Researcher: The target is a YdcH family protein from Nitrospirota. Where does the binder sit?

Modeller: Along a mostly helical surface that mixes aromatic, aliphatic and charged side chains. All structures and outcomes here are computer predictions, not measurements.

Researcher: The target sequence is MEREDRVIEMLRQKNWQFRHLEKLHGQLDQSLQEMTRRRVLTPQEEIQKKEFQKKKLAAKDEMTTMIRHFQMGEGADLKSARSNPPLSARGH

The starting binder, with three helices, is EEEEEEEEEEEEEIAELAGLSIEELQNMLRFLQDMESELLNRAASSDSPSDRDLLAYIRRQIAIIEAALAARMSS

Here is the predicted structure of the unmutated complex.
Amino acid sequence: MEREDRVIEMLRQKNWQFRHLEKLHGQLDQSLQEMTRRRVLTPQEEIQKKEFQKKKLAAKDEMTTMIRHFQMGEGADLKSARSNPPLSARGH
Amino acid sequence: EEEEEEEEEEEEEIAELAGLSIEELQNMLRFLQDMESELLNRAASSDSPSDRDLLAYIRRQIAIIEAALAARMSS
């Protein structure tokens, strides 16, 4: 039902970076689940877990940005300023 | 012994990266290299199968991106 599902499918087919981020996100999730299952983490391991959570979120944010950017390219014909604040220079 | 199919797949992925800018490739490379460093530090004191899978994936992606950048910079 979701228009995003169609965009995601197109990005998978056409965009190496999107496929890469999707795989990366899944593998980070797997590593995080293993860390969380142990329940006993050293302070160093807590820092590493937080870093992996941050990178997983960054991958998801990037995929979301790509979806919106793709929709803006198609929706430029709609003449709506979908993101009035510029999204163009979102570096990490 | 099916290793030859992996090389063909890598070449196709490198060709797909030709559509990305050098800046995009460099940003992705920096992100992955940072993760690689973290995983190598963890490997010194941790034995996690998922971390090893993640490291292997990251190293593969780094190699692909480095090859794409090298092709761009040698022209």

Assuming D34Q+R42L+S48H+D51L were built, would it beat that parent sequence?

Modeller: Probably not; it is predicted to fall far short. In the parent, binder Asp34 forms a salt bridge with target Lys55, while binder Arg42, Ser48 and Asp51 hydrogen-bond to target Gln48, Glu34 and Ser31, respectively. Replacing them together may remove too much polar anchoring, but no reliable pose emerges to confirm that.

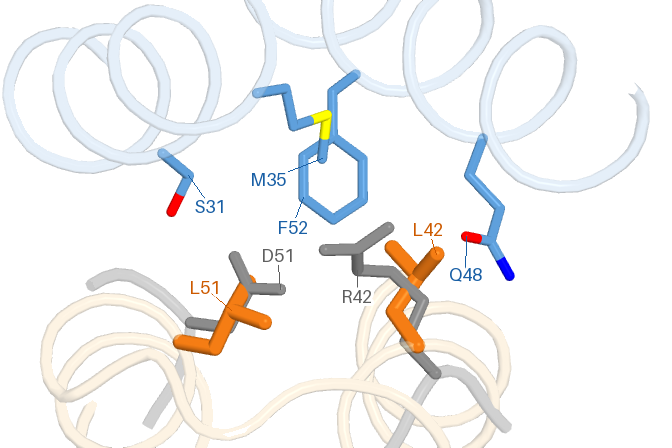
R42L and D51L overlaid on the parent pose near target Ser31, Met35, Gln48 and Phe52, with old side chains gray, new ones orange and target residues blue. Throughout, dashed lines are the polar contacts of just the one model drawn; only those that persist from model to model count as bonds in the text.

Researcher: What does R42L+P49E+D51T+Q61A do to the strength of the complex?

Modeller: It weakens it greatly, by prediction. In the binder's third helix, Thr51 bonds to target Gln48 instead of Ser31, Ala61 gives up glutamine's hydrogen bond to target His20, and Glu49 finds no steady partner. Binder Leu42 still touches target Gln48 and Phe52, but cannot hydrogen-bond through its side chain.

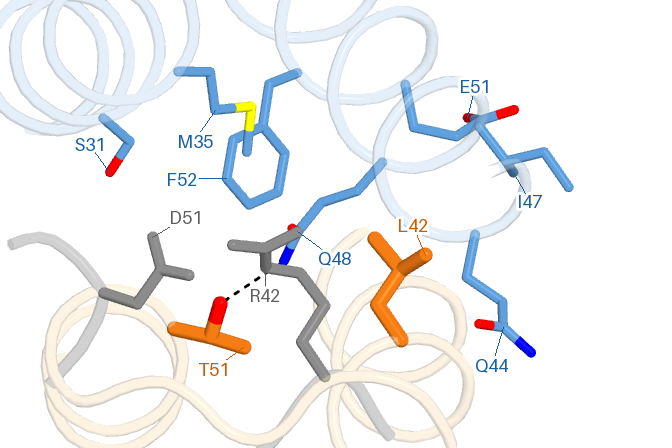
R42L and D51T near target Ser31, Met35, Gln48 and Phe52.

Researcher: Is L20Y+R42L+S46R+D47P neutral for binding?

Modeller: No, it is predicted to be beneficial, and becomes the parent. Two binder loops gain contacts. Tyr20, where leucine only grazed target Gln17, lies against target Trp16 and Gln17 and hydrogen-bonds to Asn15 and the Gln17 backbone. Arg46 forms a salt bridge with target Glu45, despite the nearby positive Arg38. Binder Pro47 makes no steady contact, and Leu42 retains only target Gln48. The longer loop side chains plausibly drive the gain, though neither is tested alone.

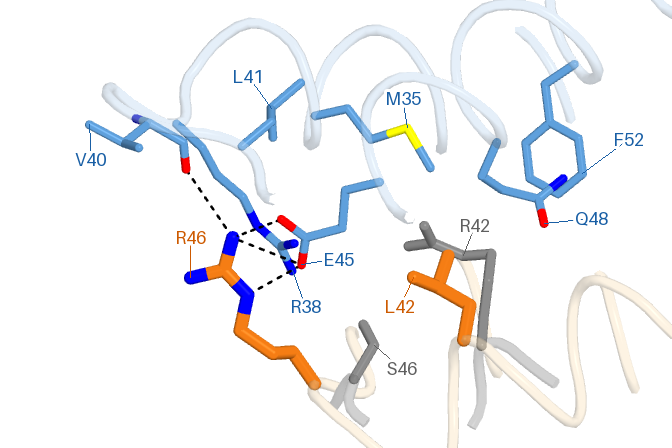
R42L and S46R near target Arg38, Glu45, Gln48 and Phe52.

Researcher: Would E16A+M28Q+L54V+Q61K outdo this new parent?

Modeller: Probably not; it is expected to bind less well, in a different pose. Binder Ala16 and Gln28 lose the packing on target Trp16, and the salt bridge to target Arg19 goes. Binder Lys61 leaves target Trp16 and His20, while Val54 lies against target Glu51 and Phe52. Stripping the tryptophan's partners may let the binder shift.

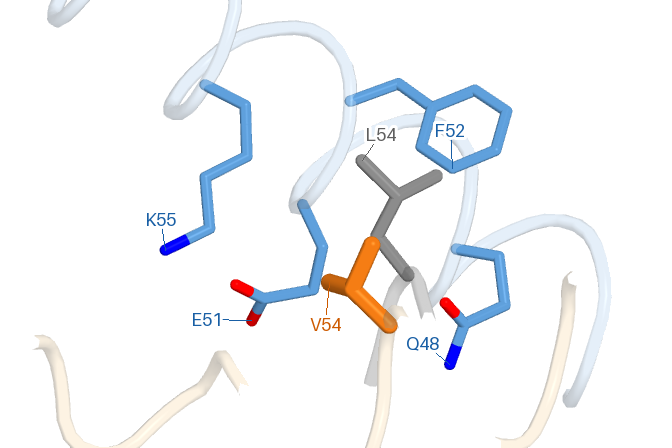
L54V near target Glu51 and Phe52, with the old binder overlaid on the new pose.

Researcher: How does S50P+I65L affect the complex?

Modeller: The prediction is a stronger complex, so both substitutions carry forward. Binder Pro50 gives up serine's hydrogen bond to target Glu34, but stays against Gln30 and Ser31 and gains a backbone hydrogen bond to Ser31. Proline often suits the first turn of a helix, and may steady the third one here. Binder Leu65 touches target Trp16 as isoleucine did, so its share is unclear.

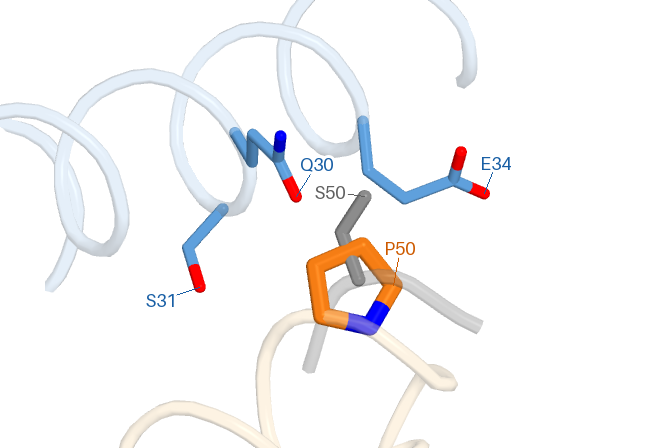
S50P near target Gln30, Ser31 and Glu34.

Researcher: Is E16F+L17A+E24F+M28E a neutral change?

Modeller: No, it is predicted to be very detrimental. Binder Phe16, Ala17 and Phe24 all touch target Trp16, but the salt bridge to target Arg19 disappears, and binder Glu28 moves to target His20. Binder Glu13 also loses its hydrogen bond to Trp16, and Asp34 its salt bridge to target Lys55. Extra aromatic rings apparently cannot replace those pairings.

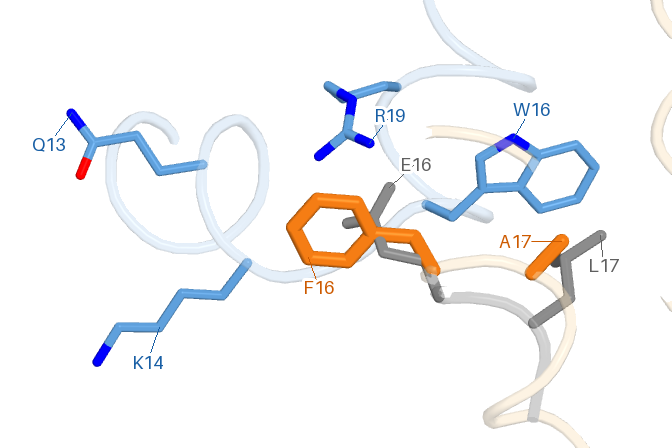
E16F and L17A near target Trp16 and Arg19.

Researcher: If Y20P+E24Q+Y57H+I58T were made, would it beat the parent?

Modeller: Probably not; the prediction is far worse, with no dependable pose. Binder positions 24 and 58 had little contact, but Tyr20 held target Asn15 through Gln17, and Tyr57 bonded to target His20 while covering Lys23 and Leu24. Losing both large polar rings is a likely cause.

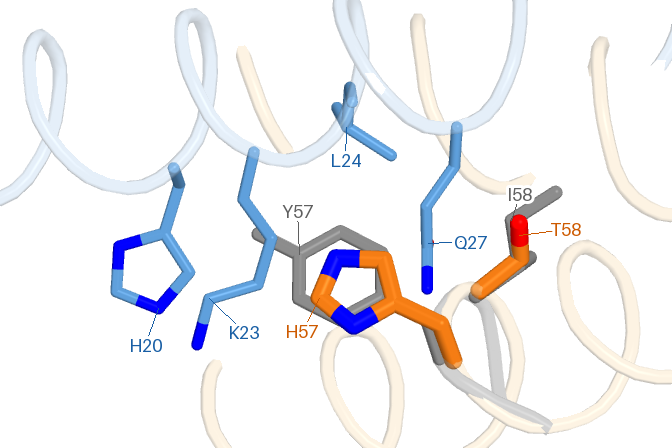
Y57H and I58T near target His20, Lys23 and Leu24.

Researcher: What does R46Q+S48K do to binding strength?

Modeller: It lowers the predicted strength. Binder Gln46 still touches target Glu45, but loses arginine's salt bridge and its hydrogen bonds involving target Arg38 and Val40. Binder Lys48 brings positive charge near target Arg38, and Pro50 lets go of target Gln30 and Ser31. Charge placement in this loop seems to matter.

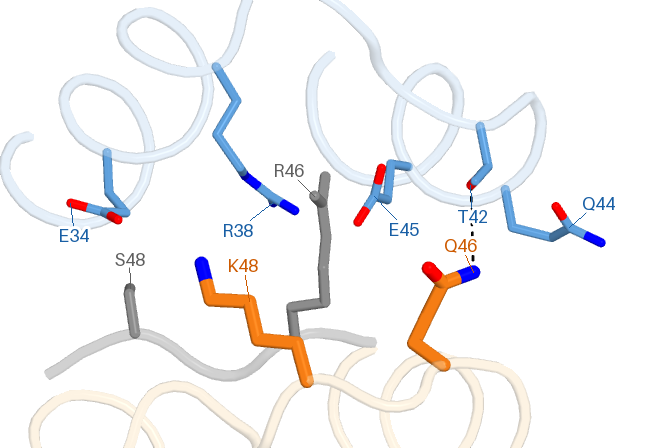
R46Q and S48K near target Glu34, Arg38 and Glu45, with the old binder overlaid on the new pose.

Researcher: Does Y57F+Q61A leave binding unchanged?

Modeller: No, it is modelled as detrimental. Binder Phe57 keeps the ring packing on target His20, Lys23 and Leu24, and Ala61 still touches target Trp16. Both lose their hydrogen bonds to His20, however, and binder Leu32 loses contact with it. This suggests the histidine wants polar partners as well as cover.

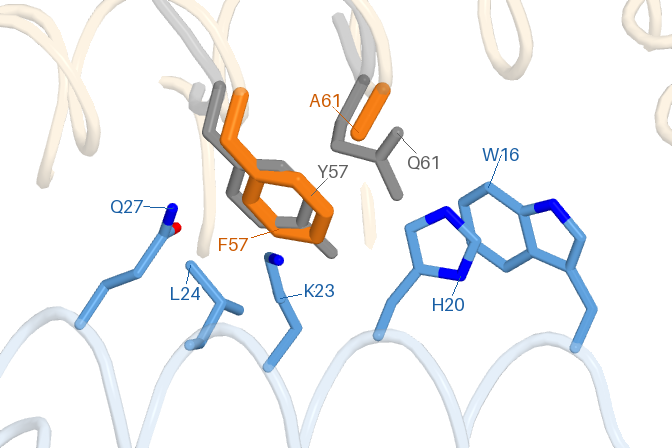
Y57F and Q61A near target Trp16, His20, Lys23 and Leu24.

Researcher: Would a binder carrying L17M+F31W+L39V+L54Y come out ahead?

Modeller: Probably not; it is predicted to trail badly, and its placement is uncertain. In the parent, binder Leu17 meets target Trp16, Phe31 sits against target Leu24, Lys55 and Ala58, and Leu39 and Leu54 meet target Phe52. Larger rings may crowd this hydrophobic middle, while valine may not reach.

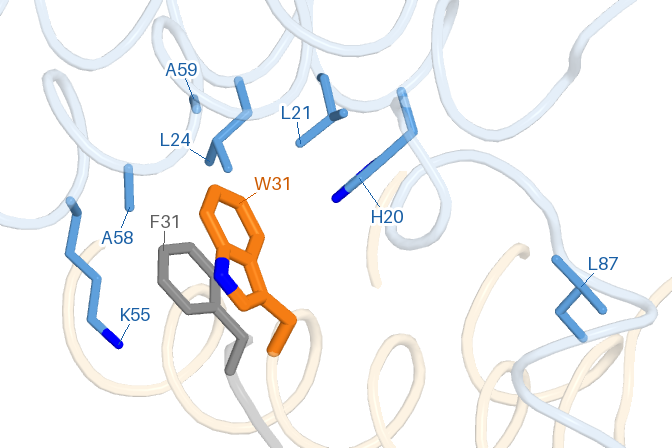
F31W near target Leu24, Lys55 and Ala58.

Researcher: What is the effect of Y20E+E23D+P50A+D53S on the complex?

Modeller: A much weaker complex is predicted. Binder Glu20 bonds to target Trp16 but loses tyrosine's hold on Asn15 and Gln17, and binder Glu13 leaves Trp16. Binder Ala50 keeps its packing without the backbone bond to target Ser31. Binder positions 23 and 53 have little contact either way, so the tyrosine and proline are the likelier losses.

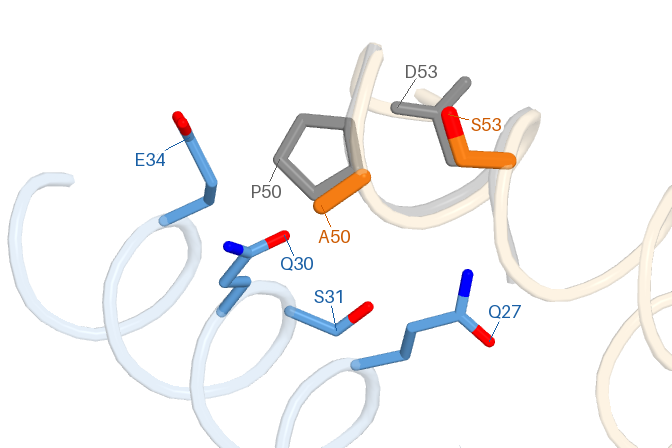
P50A and D53S near target Gln27, Gln30 and Ser31.

Researcher: Is L17H+F31A+E38D+L54R neutral?

Modeller: No, it is expected to be severely detrimental, and no trustworthy pose is found. I infer that binder Ala31 leaves a cavity and Arg54 pushes charge against target Leu28 and Phe52. Binder His17 is a more polar neighbour for target Trp16, and the shorter Asp38 may miss glutamate's salt bridge to target Lys55.

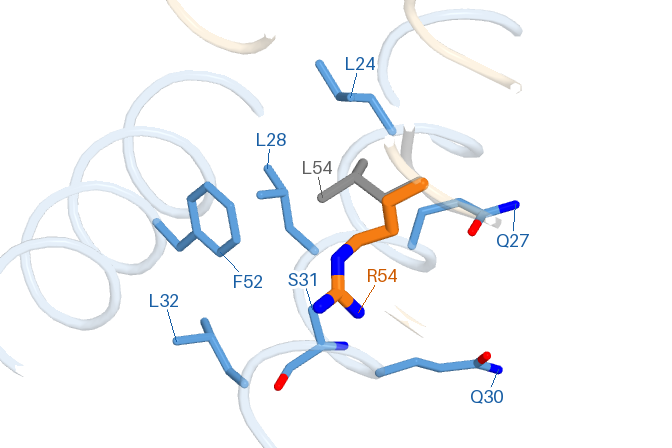
L54R overlaid on the parent pose near target Gln27, Leu28 and Phe52.

Researcher: Assuming E24L+A44G were built, would it bind better than the parent?

Modeller: Probably not; it is predicted to fall well below it. Neither second-helix position had a steady contact. Binder Leu24 now rests on target Gln17, while Tyr20 loses its bonds to target Asn15 and Gln17, perhaps displaced. Binder Gly44 still has no partner, but glycine could loosen the helix.

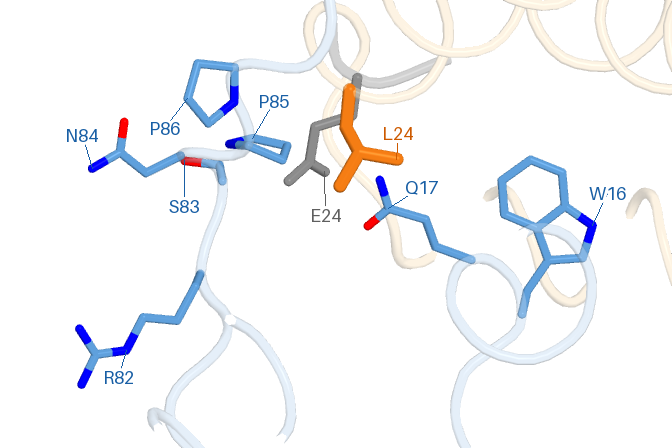
E24L near target Trp16 and Gln17.

Researcher: What does G19A+A44E+R46K+Q61E do to the complex?

Modeller: It sharply weakens the modelled binding. Binder Lys46 keeps the charge but only brushes target Arg38, losing the Glu45 salt bridge and Val40 backbone bond. Arginine's broad hydrogen-bonding tip may be what fits there. Binder Glu61 touches target His20 without bonding to it and leaves Trp16. Binder Ala19 and Glu44 make no steady contact.

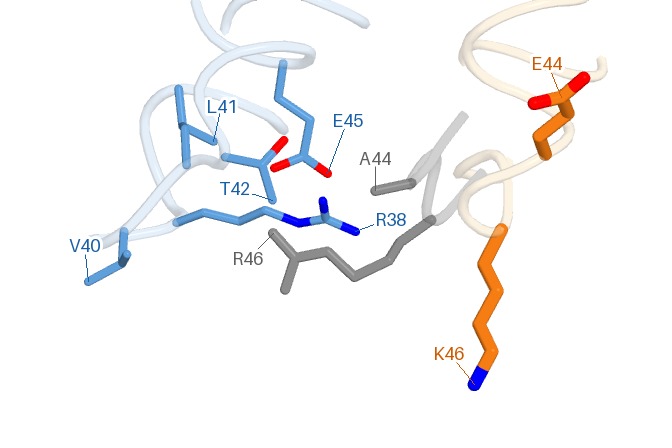
R46K and A44E near target Arg38, Val40 and Glu45.

Researcher: Is L17M+E38N neutral as far as binding goes?

Modeller: No, the predicted harm is large. Binder Met17 touches target Trp16 as leucine did. Binder Asn38, in the second helix, avoids a like-charge pairing with target Glu51 but forfeits the salt bridge to Lys55, which may matter more. Binder Pro50 also leaves target Ser31. Methionine cannot be cleared of blame, since the substitutions come together.

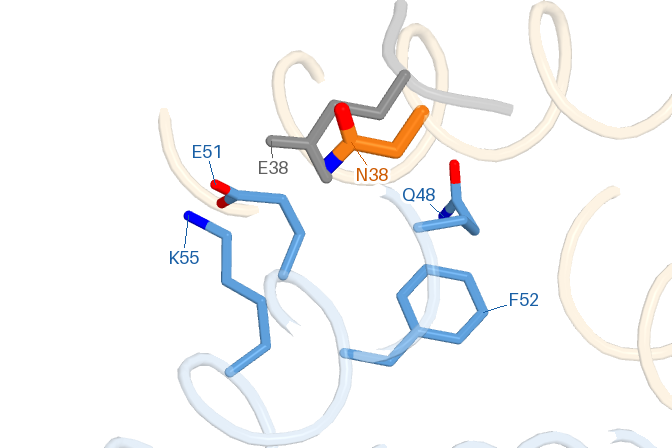
E38N near target Gln48, Glu51 and Lys55.

Researcher: Would E2T+Q26E+D34E+A63R beat the parent?

Modeller: Most likely yes, by prediction, and it is kept. Binder Glu34 preserves the salt bridge to target Lys55 and adds packing against it, plausibly through its extra methylene. Binder Thr2, Glu26 and Arg63 have no steady target contact, so the contacts cannot explain any part they play. Binder Leu42 loses touch with target Gln48.

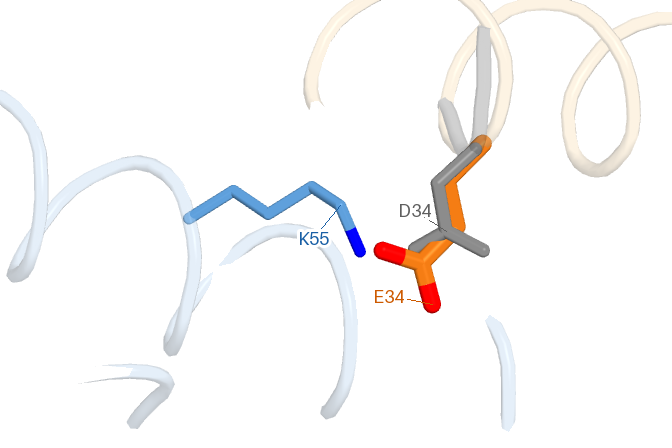
D34E beside target Lys55.

Researcher: Which design is best overall?

Modeller: That one, combining the third, fifth and sixteenth steps. It is predicted to bind far better than the start, with a confidently modelled interface.

Its sequence is ETEEEEEEEEEEEIAELAGYSIEELENMLRFLQEMESELLNLAASRPSPPDRDLLAYIRRQIRILEAALAARMSS

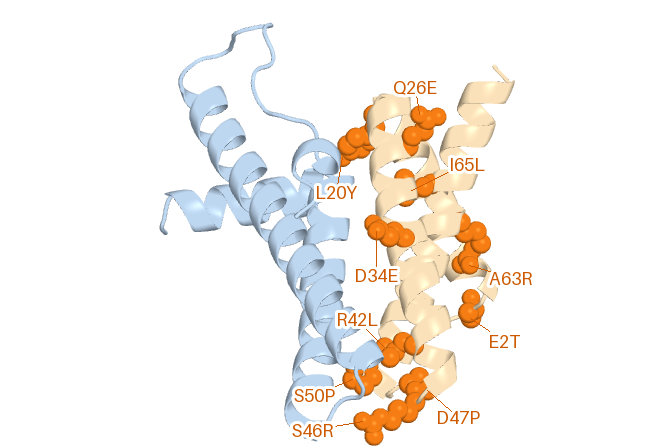
The whole final complex, with the target pale blue, the binder pale orange and side chains that differ from the start as orange spheres.

Researcher: So what does this target want from a binder?

Modeller: The predictions favor a hydrophobic middle framed by well-placed polar groups, though grouped substitutions leave individual contributions uncertain. Target Trp16 is surrounded by binder Glu13, Glu16, Leu17, Met28 and Leu65, with Tyr20 adding a ring and hydrogen bonds. Target His20 suits the hydrogen-bonding Tyr57 and Gln61 of the binder. Binder Phe31, Met35, Leu39 and Leu54 supply nonpolar cover for target Leu24, Leu28 and Phe52.

Glutamates at binder positions 34 and 38 pair with target Lys55, binder Arg46 reaches target Glu45 and the Val40 backbone, and binder Pro50 and Asp51 hold target Ser31. The predictions argue against resizing or charging the hydrophobic middle, removing partners of target His20 or Lys55, exchanging the binder's Arg46 even for lysine, and crowding its Tyr20.